The target was a JAB domain-containing protein from Vibrio.

Target sequence: MSLPIKAIKVWIRNDTYTKMLLERADKFDYETGGILLGYRNTSEGMEHWVVTDAVGPGHSAKHGKFIFTPDYEYHVEEAERHFNDTLGKEYYLGDWHTHPNASPRTSWLDRVTILRNAKRANHTNNRSLMIIIGGQLTSNKTISYVGSERQTYIGLVAKPIALKLASKSANNDWLLFHNPEF

Starting minibinder sequence: DELEELVDNLDDEEKDEVREDAKEMKKSFKEIKKEMKEMGFDEDDIDLVMDMYKEMNKNLTDLLKR

Here is the predicted structure of the unmutated complex.
């Protein structure tokens, strides 16, 4: 039986989240984004996604209001560098992008992307992370999504598990995204 | 395929959301194509991507009629 939805938490370092917000502000006329790096840990039946760094779009990225194409080679290089620098402890977790002046809700294309990423994510047990920062320039709203091939396969999830920012962090250096119904 | 998995797992409210999303995307195809030209994609790549989006959007819409 798969872990219950309440057992998933996403942690992001404050400085990492600040980097994402600065990139969002710099490119607010368009979509921007990048990749998420860190690690997964399962403890006491609870699955923790710990985001320790976020990488921006890269120099070769193309930005539009409808289309965002990140610099793939840059992302591969940054993920490899980070993996090596941390002696294999930190690795690619998923993607992030922005919805300027719009809801952080997944589009159907976002949902397909999460599913495709989960199918390829053997290193994270066929689960994939996507973080979407929406809202207005000065009033952002962020949701963390975890998608799973197994949940999709058994009829539960073309809908990624949406995790919302906790109103009070237990740690000043970290933001917590969780299912608010638990 | 992936679209079938997506639709099979949606409740009625989610299906309504996806239907609206697909309608908005369909209305946006002309603007998406124009944007890709402005972003510097070549015409063959634009045609390929637009054909793919239109096909996926149509298949999604057809699946949602069940």

All structures and binding effects here are computed predictions, and experiments might show something different.

## Mutant 1

The binder received glutamine in place of Met25 and leucine in place of Glu31, both in helix 2. Met25 had rested against target Trp108 and Leu109, and Glu31 against target Phe66. The pair was predicted to impair binding, and the starting design remained the baseline. No reliable complex emerged; a polar amide may suit that hydrophobic patch poorly, but neither substitution was tested alone.

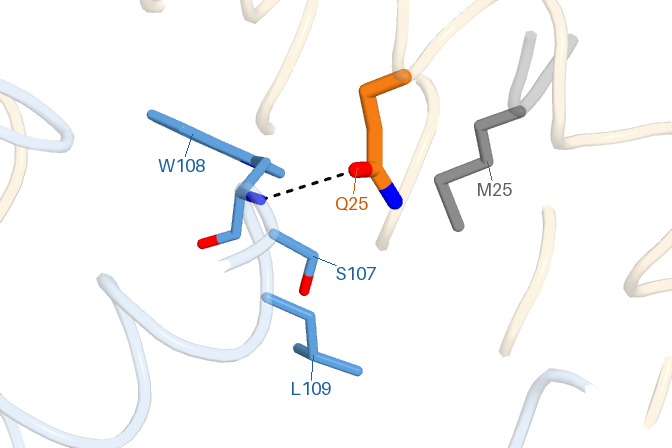
Glutamine (orange) in place of binder Met25 (gray), with target Ser107, Trp108 and Leu109 (blue). Only one of the repeated predictions is pictured each time, with dashes for its possible hydrogen bonds; the text counts only contacts that most of the models share.

## Mutant 2

Glutamate in place of Ile32 changed a helix 2 residue that lay against target Phe66 and Ile67. Predicted affinity decreased, and isoleucine stayed. The binder's placement was uncertain, but burying a carboxylate beside hydrophobic side chains was probably costly.

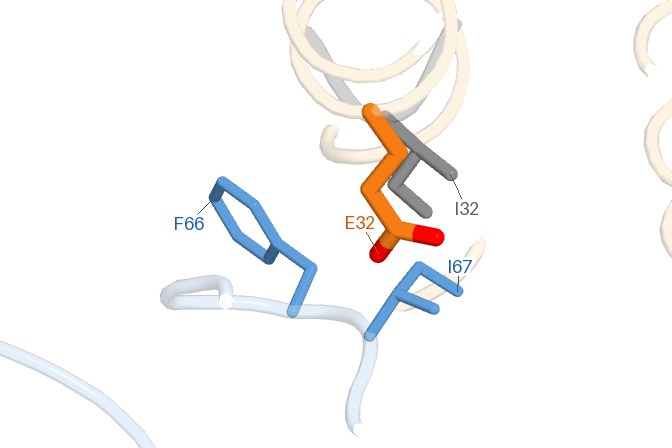
Glutamate in place of Ile32, overlaid on the earlier pose, with target Phe66 and Ile67.

## Mutant 3

Glutamine in place of Asn9, in helix 1, came with tyrosine in place of Glu14, in helix 2. Asn9 had touched target Val157, while Glu14 formed a salt bridge with target Lys159. Predicted affinity fell, and both were dropped. Losing the charge pair was a plausible cause, though there was no dependable structure to check.

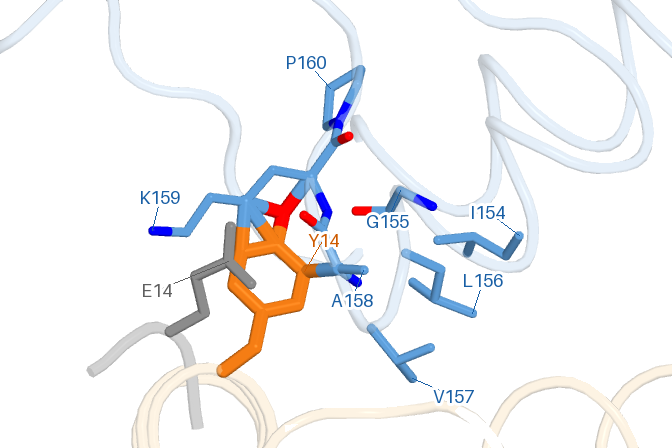
Tyrosine in place of Glu14, with target Ile154 through Pro160.

## Mutant 4

Aspartate in place of Glu2 shortened a helix 1 side chain that touched target Leu115 and formed a salt bridge with Arg116. This was predicted to improve binding and became the baseline. Asp2 gave up the packing but paired with both Arg116 and Lys119 of the target, suggesting that the shorter acid sat better between these basic residues.

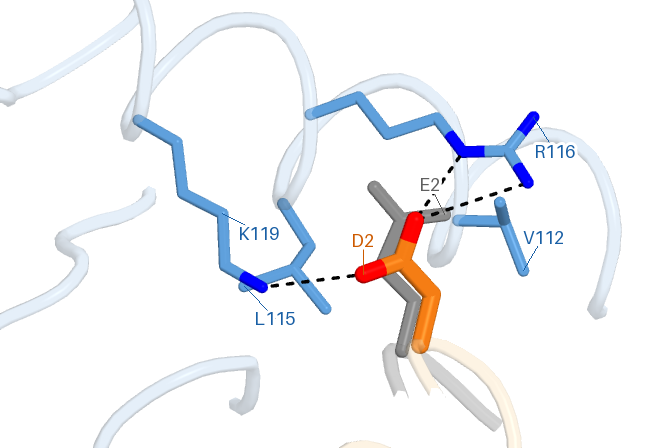
Aspartate in place of Glu2, with target Leu115, Arg116 and Lys119.

## Mutant 5

Next came glutamine in place of Glu5 and leucine in place of Glu35. In helix 1, Glu5 had touched target Leu115 and Val157 and paired with Lys119. In helix 2, Glu35 had hydrogen-bonded to the target backbone at Lys65, Phe66 and Ile67. Predicted affinity decreased sharply, and the baseline stood. The binder could not be placed reliably, perhaps because leucine's side chain cannot accept hydrogen bonds, though the lost charge at position 5 may have contributed.

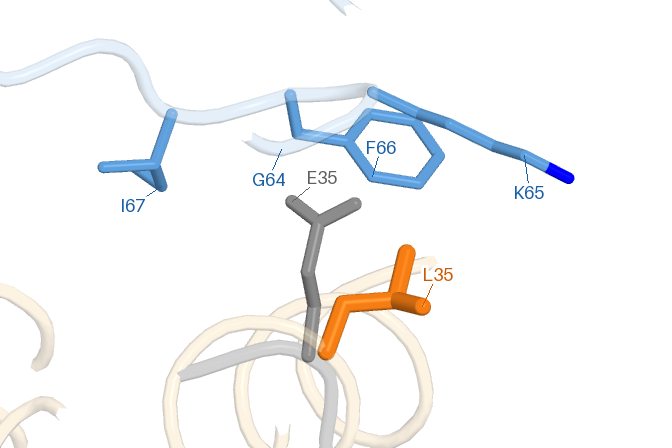
Leucine in place of Glu35, overlaid on the earlier pose, with target Gly64 through Ile67.

## Mutant 6

Valine in place of Leu60 altered a helix 3 contact with target Trp108. It was predicted to impair binding severely and was discarded. The resulting pose was doubtful, but valine has less reach than leucine and favors helices less, and either could have mattered.

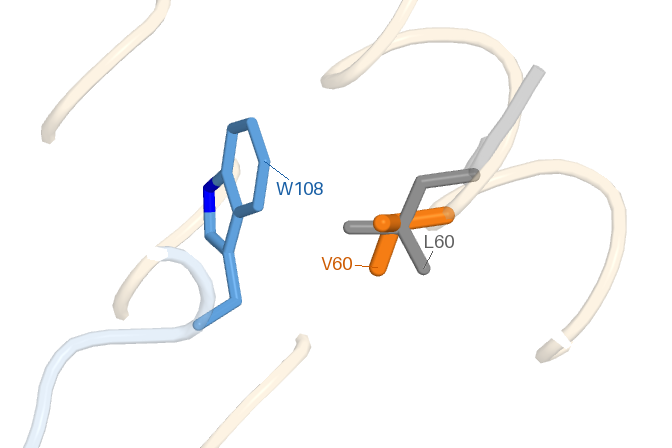
Valine in place of Leu60, with target Trp108.

## Mutant 7

Leucine in place of Glu35 was now paired with phenylalanine in place of Gly40. Glu35 had held the target's loop backbone, while Gly40, in a binder loop, grazed target Lys62. Predicted affinity dropped steeply, and neither was kept. No trustworthy complex resulted. The substitution shared with mutant 5 cast suspicion on Leu35, although replacing a flexible glycine could also have strained the binder.

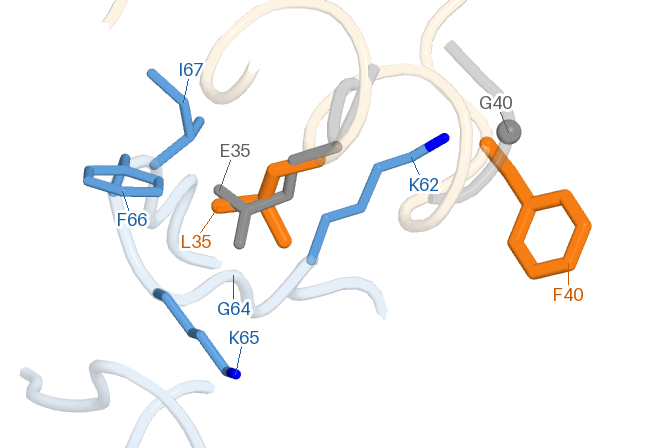
Leucine in place of Glu35 and phenylalanine in place of Gly40, overlaid on the earlier pose, with target Lys62 and Gly64 through Ile67.

## Mutant 8

This mutant carried leucine in place of Glu14, the partner of target Lys159, and phenylalanine in place of Leu60, the neighbor of target Trp108. Together they were predicted to impair binding greatly and were set aside. With the geometry unresolved, a lost salt bridge and crowding at the tryptophan were both possible.

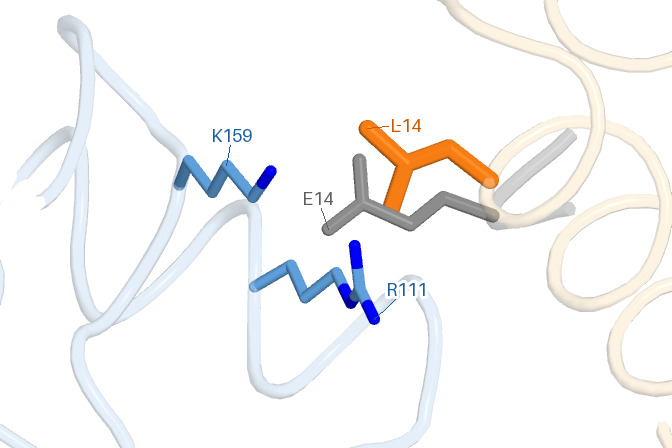
Leucine in place of Glu14, overlaid on the earlier pose, with target Arg111 and Lys159.

## Mutant 9

Tryptophan in place of Val18 enlarged a helix 2 residue that only brushed target Trp108. Predicted affinity was essentially unchanged, so valine stayed. Trp18 lay against target Trp108 and Arg111, and that arginine switched its salt bridge from binder Glu17 to Glu14. Binder Asp21 lost its hydrogen bond to the target backbone. Gains and losses apparently cancelled.

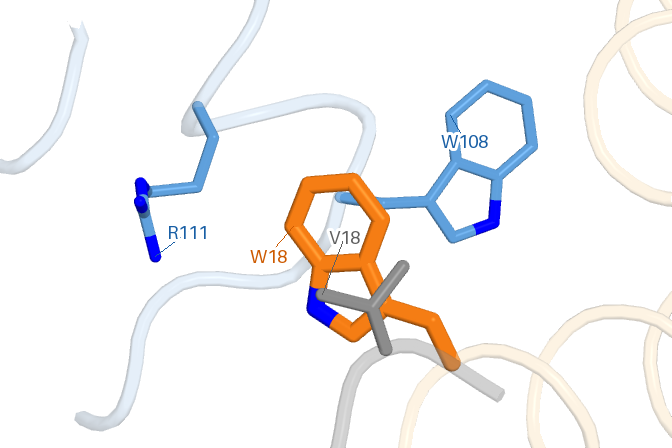
Tryptophan in place of Val18, with target Trp108 and Arg111.

## Mutant 10

Helix 2 received arginine in place of Ser28, which scarcely reached target Phe66, and aspartate in place of Glu35, which bonded to the backbone around it. Predicted affinity increased, and both joined the baseline. Arg28 lay against Phe66, while Asp35 kept the hydrogen bonds to target Lys65 and Phe66 but not Ile67. Binder Val18 gained contact with target Arg111, and binder Ile32 lost its packing. Arginine suits aromatic rings and aspartate preserves the carboxylate, so either could have helped.

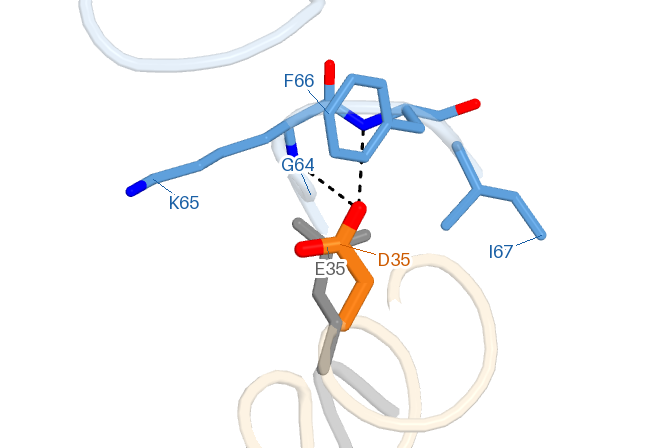
Aspartate in place of Glu35, with target Gly64 through Ile67.

## Mutant 11

Glutamine in place of Glu14 and tryptophan in place of Arg28 changed the partners of target Lys159 and Phe66, respectively. Predicted affinity decreased greatly, leaving the baseline as it was. No convincing pose emerged. The rigid indole may have fitted poorly, and, as in mutants 3 and 8, the charge at position 14 was gone.

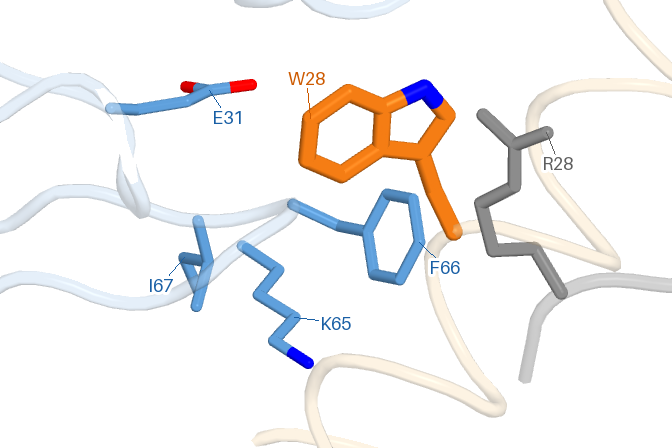
Tryptophan in place of Arg28, overlaid on the earlier pose, with target Lys65, Phe66 and Ile67.

## Mutant 12

Phenylalanine in place of Leu6, in helix 1, accompanied serine in place of Val18. Both old residues had contacted target Arg111, and Leu6 also met target Val112. The pair was predicted to impair binding severely and was dropped. The arrangement was uncertain; excess bulk at position 6 or lost hydrophobic surface at 18 might have been responsible.

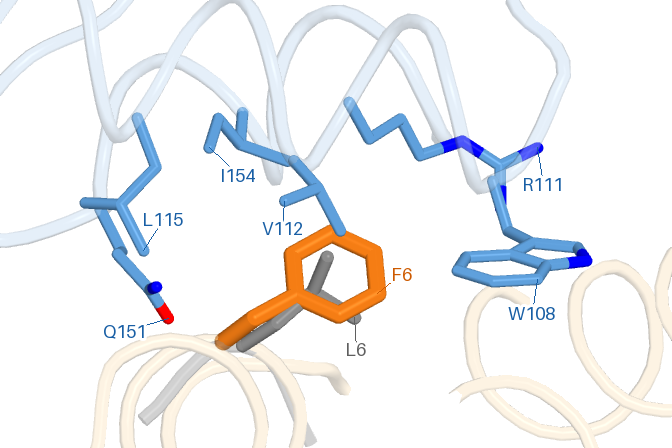
Phenylalanine in place of Leu6, with target Trp108, Arg111, Val112 and Leu115.

## Mutant 13

Leucine in place of Tyr53 removed a helix 3 ring that sat against target Ile67 and Leu109. Predicted affinity rose, making this the baseline. Leu53 only skimmed target Trp108 and Leu109, while binder Ile32 regained contact with target Ile67. The smaller side chain may have let its neighbors settle, since its own contacts did not explain the gain.

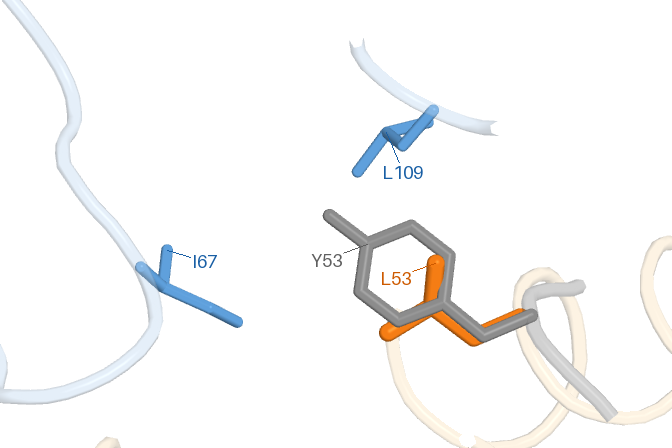
Leucine in place of Tyr53, with target Ile67 and Leu109.

## Mutant 14

Valine in place of Asp21 changed a helix 2 residue that touched target Ser107 and hydrogen-bonded to the backbone of Trp108. A large decrease in predicted affinity followed, and aspartate stayed. The complex could not be modelled with confidence, but valine probably left that backbone without a polar partner.

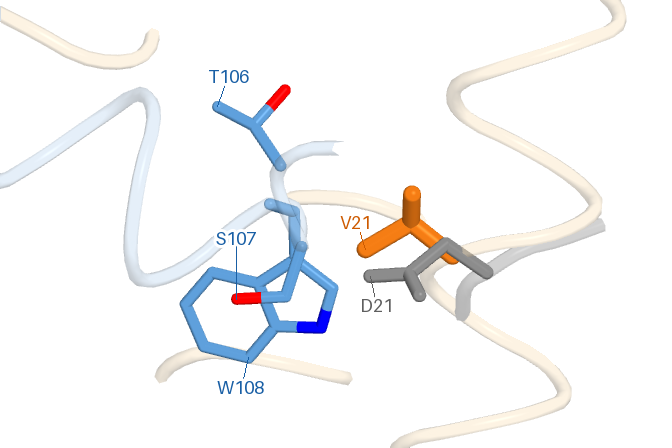
Valine in place of Asp21, overlaid on the earlier pose, with target Thr106, Ser107 and Trp108.

## Mutant 15

Glutamine in place of Val18 put an amide where valine had lightly touched target Trp108 and Arg111. It was predicted to impair binding greatly and was not kept. Gln18 leaned on Arg111, but binder Asp21 lost its hydrogen bond and binder Ile32 left target Ile67. Mutant 9 had tolerated losing that bond, so glutamine may have lacked tryptophan's compensating hydrophobic contact.

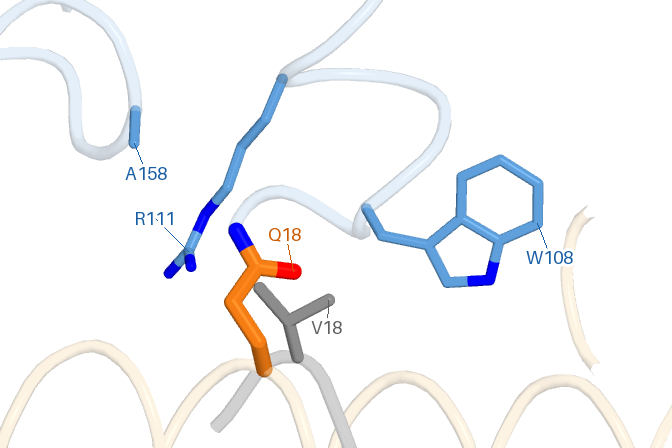
Glutamine in place of Val18, with target Trp108, Arg111 and Ala158.

## Mutant 16

Isoleucine in place of Glu5 came with glutamine in place of Met52. Glu5 had touched target Leu115 and paired with Lys119, but also lay near the target's acidic Glu149. Met52, in helix 3, had no persistent target contact. The combination was predicted to improve binding and became the baseline. Ile5 just reached Glu149, Gln52 made no lasting contact, and binder Met56 newly met target Val112. Relieved charge repulsion was plausible, as was an indirect effect of Gln52.

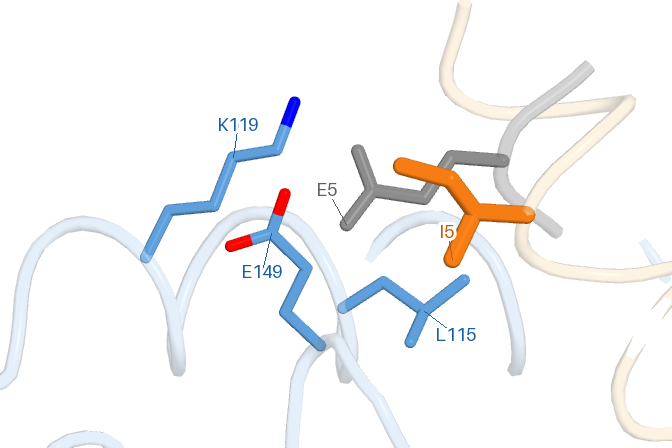
Isoleucine in place of Glu5, with target Leu115, Lys119 and Glu149.

## Mutant 17

Valine in place of Leu60, still beside target Trp108, was tried on this newer baseline. Predicted affinity decreased, and leucine was retained. Val60 did reach the tryptophan, but binder Met56 lost target Val112, suggesting that the shorter, branched residue disturbed how helix 3 sat. Mutant 6 had pointed the same way, more strongly.

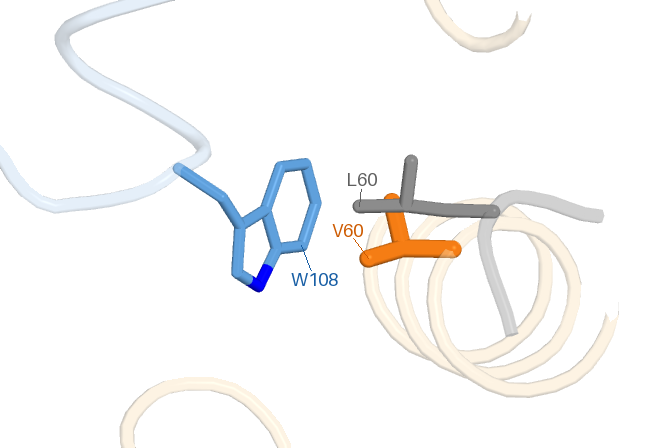
Valine in place of Leu60, with target Trp108.

## What the predictions favored

Mutant 16 was the best design, with predicted binding far better than at the start. It carried Asp2, Ile5, Arg28, Asp35, Gln52 and Leu53.

Final sequence: DDLEILVDNLDDEEKDEVREDAKEMKKRFKEIKKDMKEMGFDEDDIDLVMDQLKEMNKNLTDLLKR

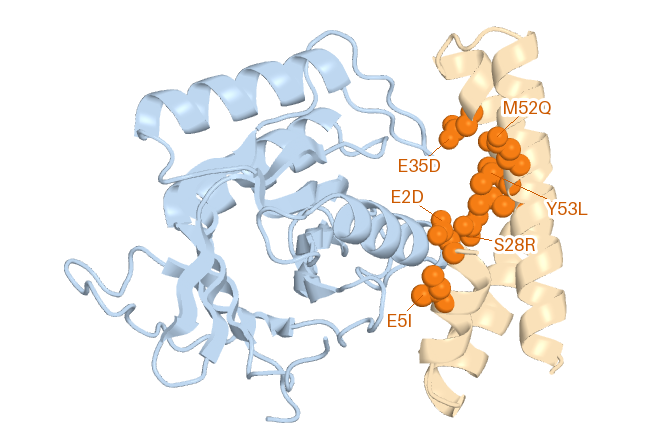
The final complex, with the target pale blue, the binder pale orange and side chains that differ from the start as orange spheres.

The predictions favored a hydrophobic cradle for target Trp108, formed by binder Met25, Met56 and Leu60, with hydrogen bonds from Asp21 and Asn57. Nearby, leucine was preferred to tyrosine at binder position 53. Along the target loop from Lys62 to Ile67, they favored a carboxylate at binder position 35 to meet the backbone, surrounded by hydrophobic Ile32, Met36 and Met39, with Arg28 against target Phe66.

The target's basic residues were best met by acids: binder Asp2 for Arg116 and Lys119, and binder Glu17 for Arg105 and Arg111. Binder Leu6 and Val18 supplied nonpolar contact with Arg111. Binder Glu14 also seemed worth keeping, though it was never changed alone.

The predictions disfavored an acid at binder position 32, glutamine at 18, and valine at 21 or 60. On the weaker evidence of paired substitutions, they also argued against leucine at 35 and an acid close to target Glu149.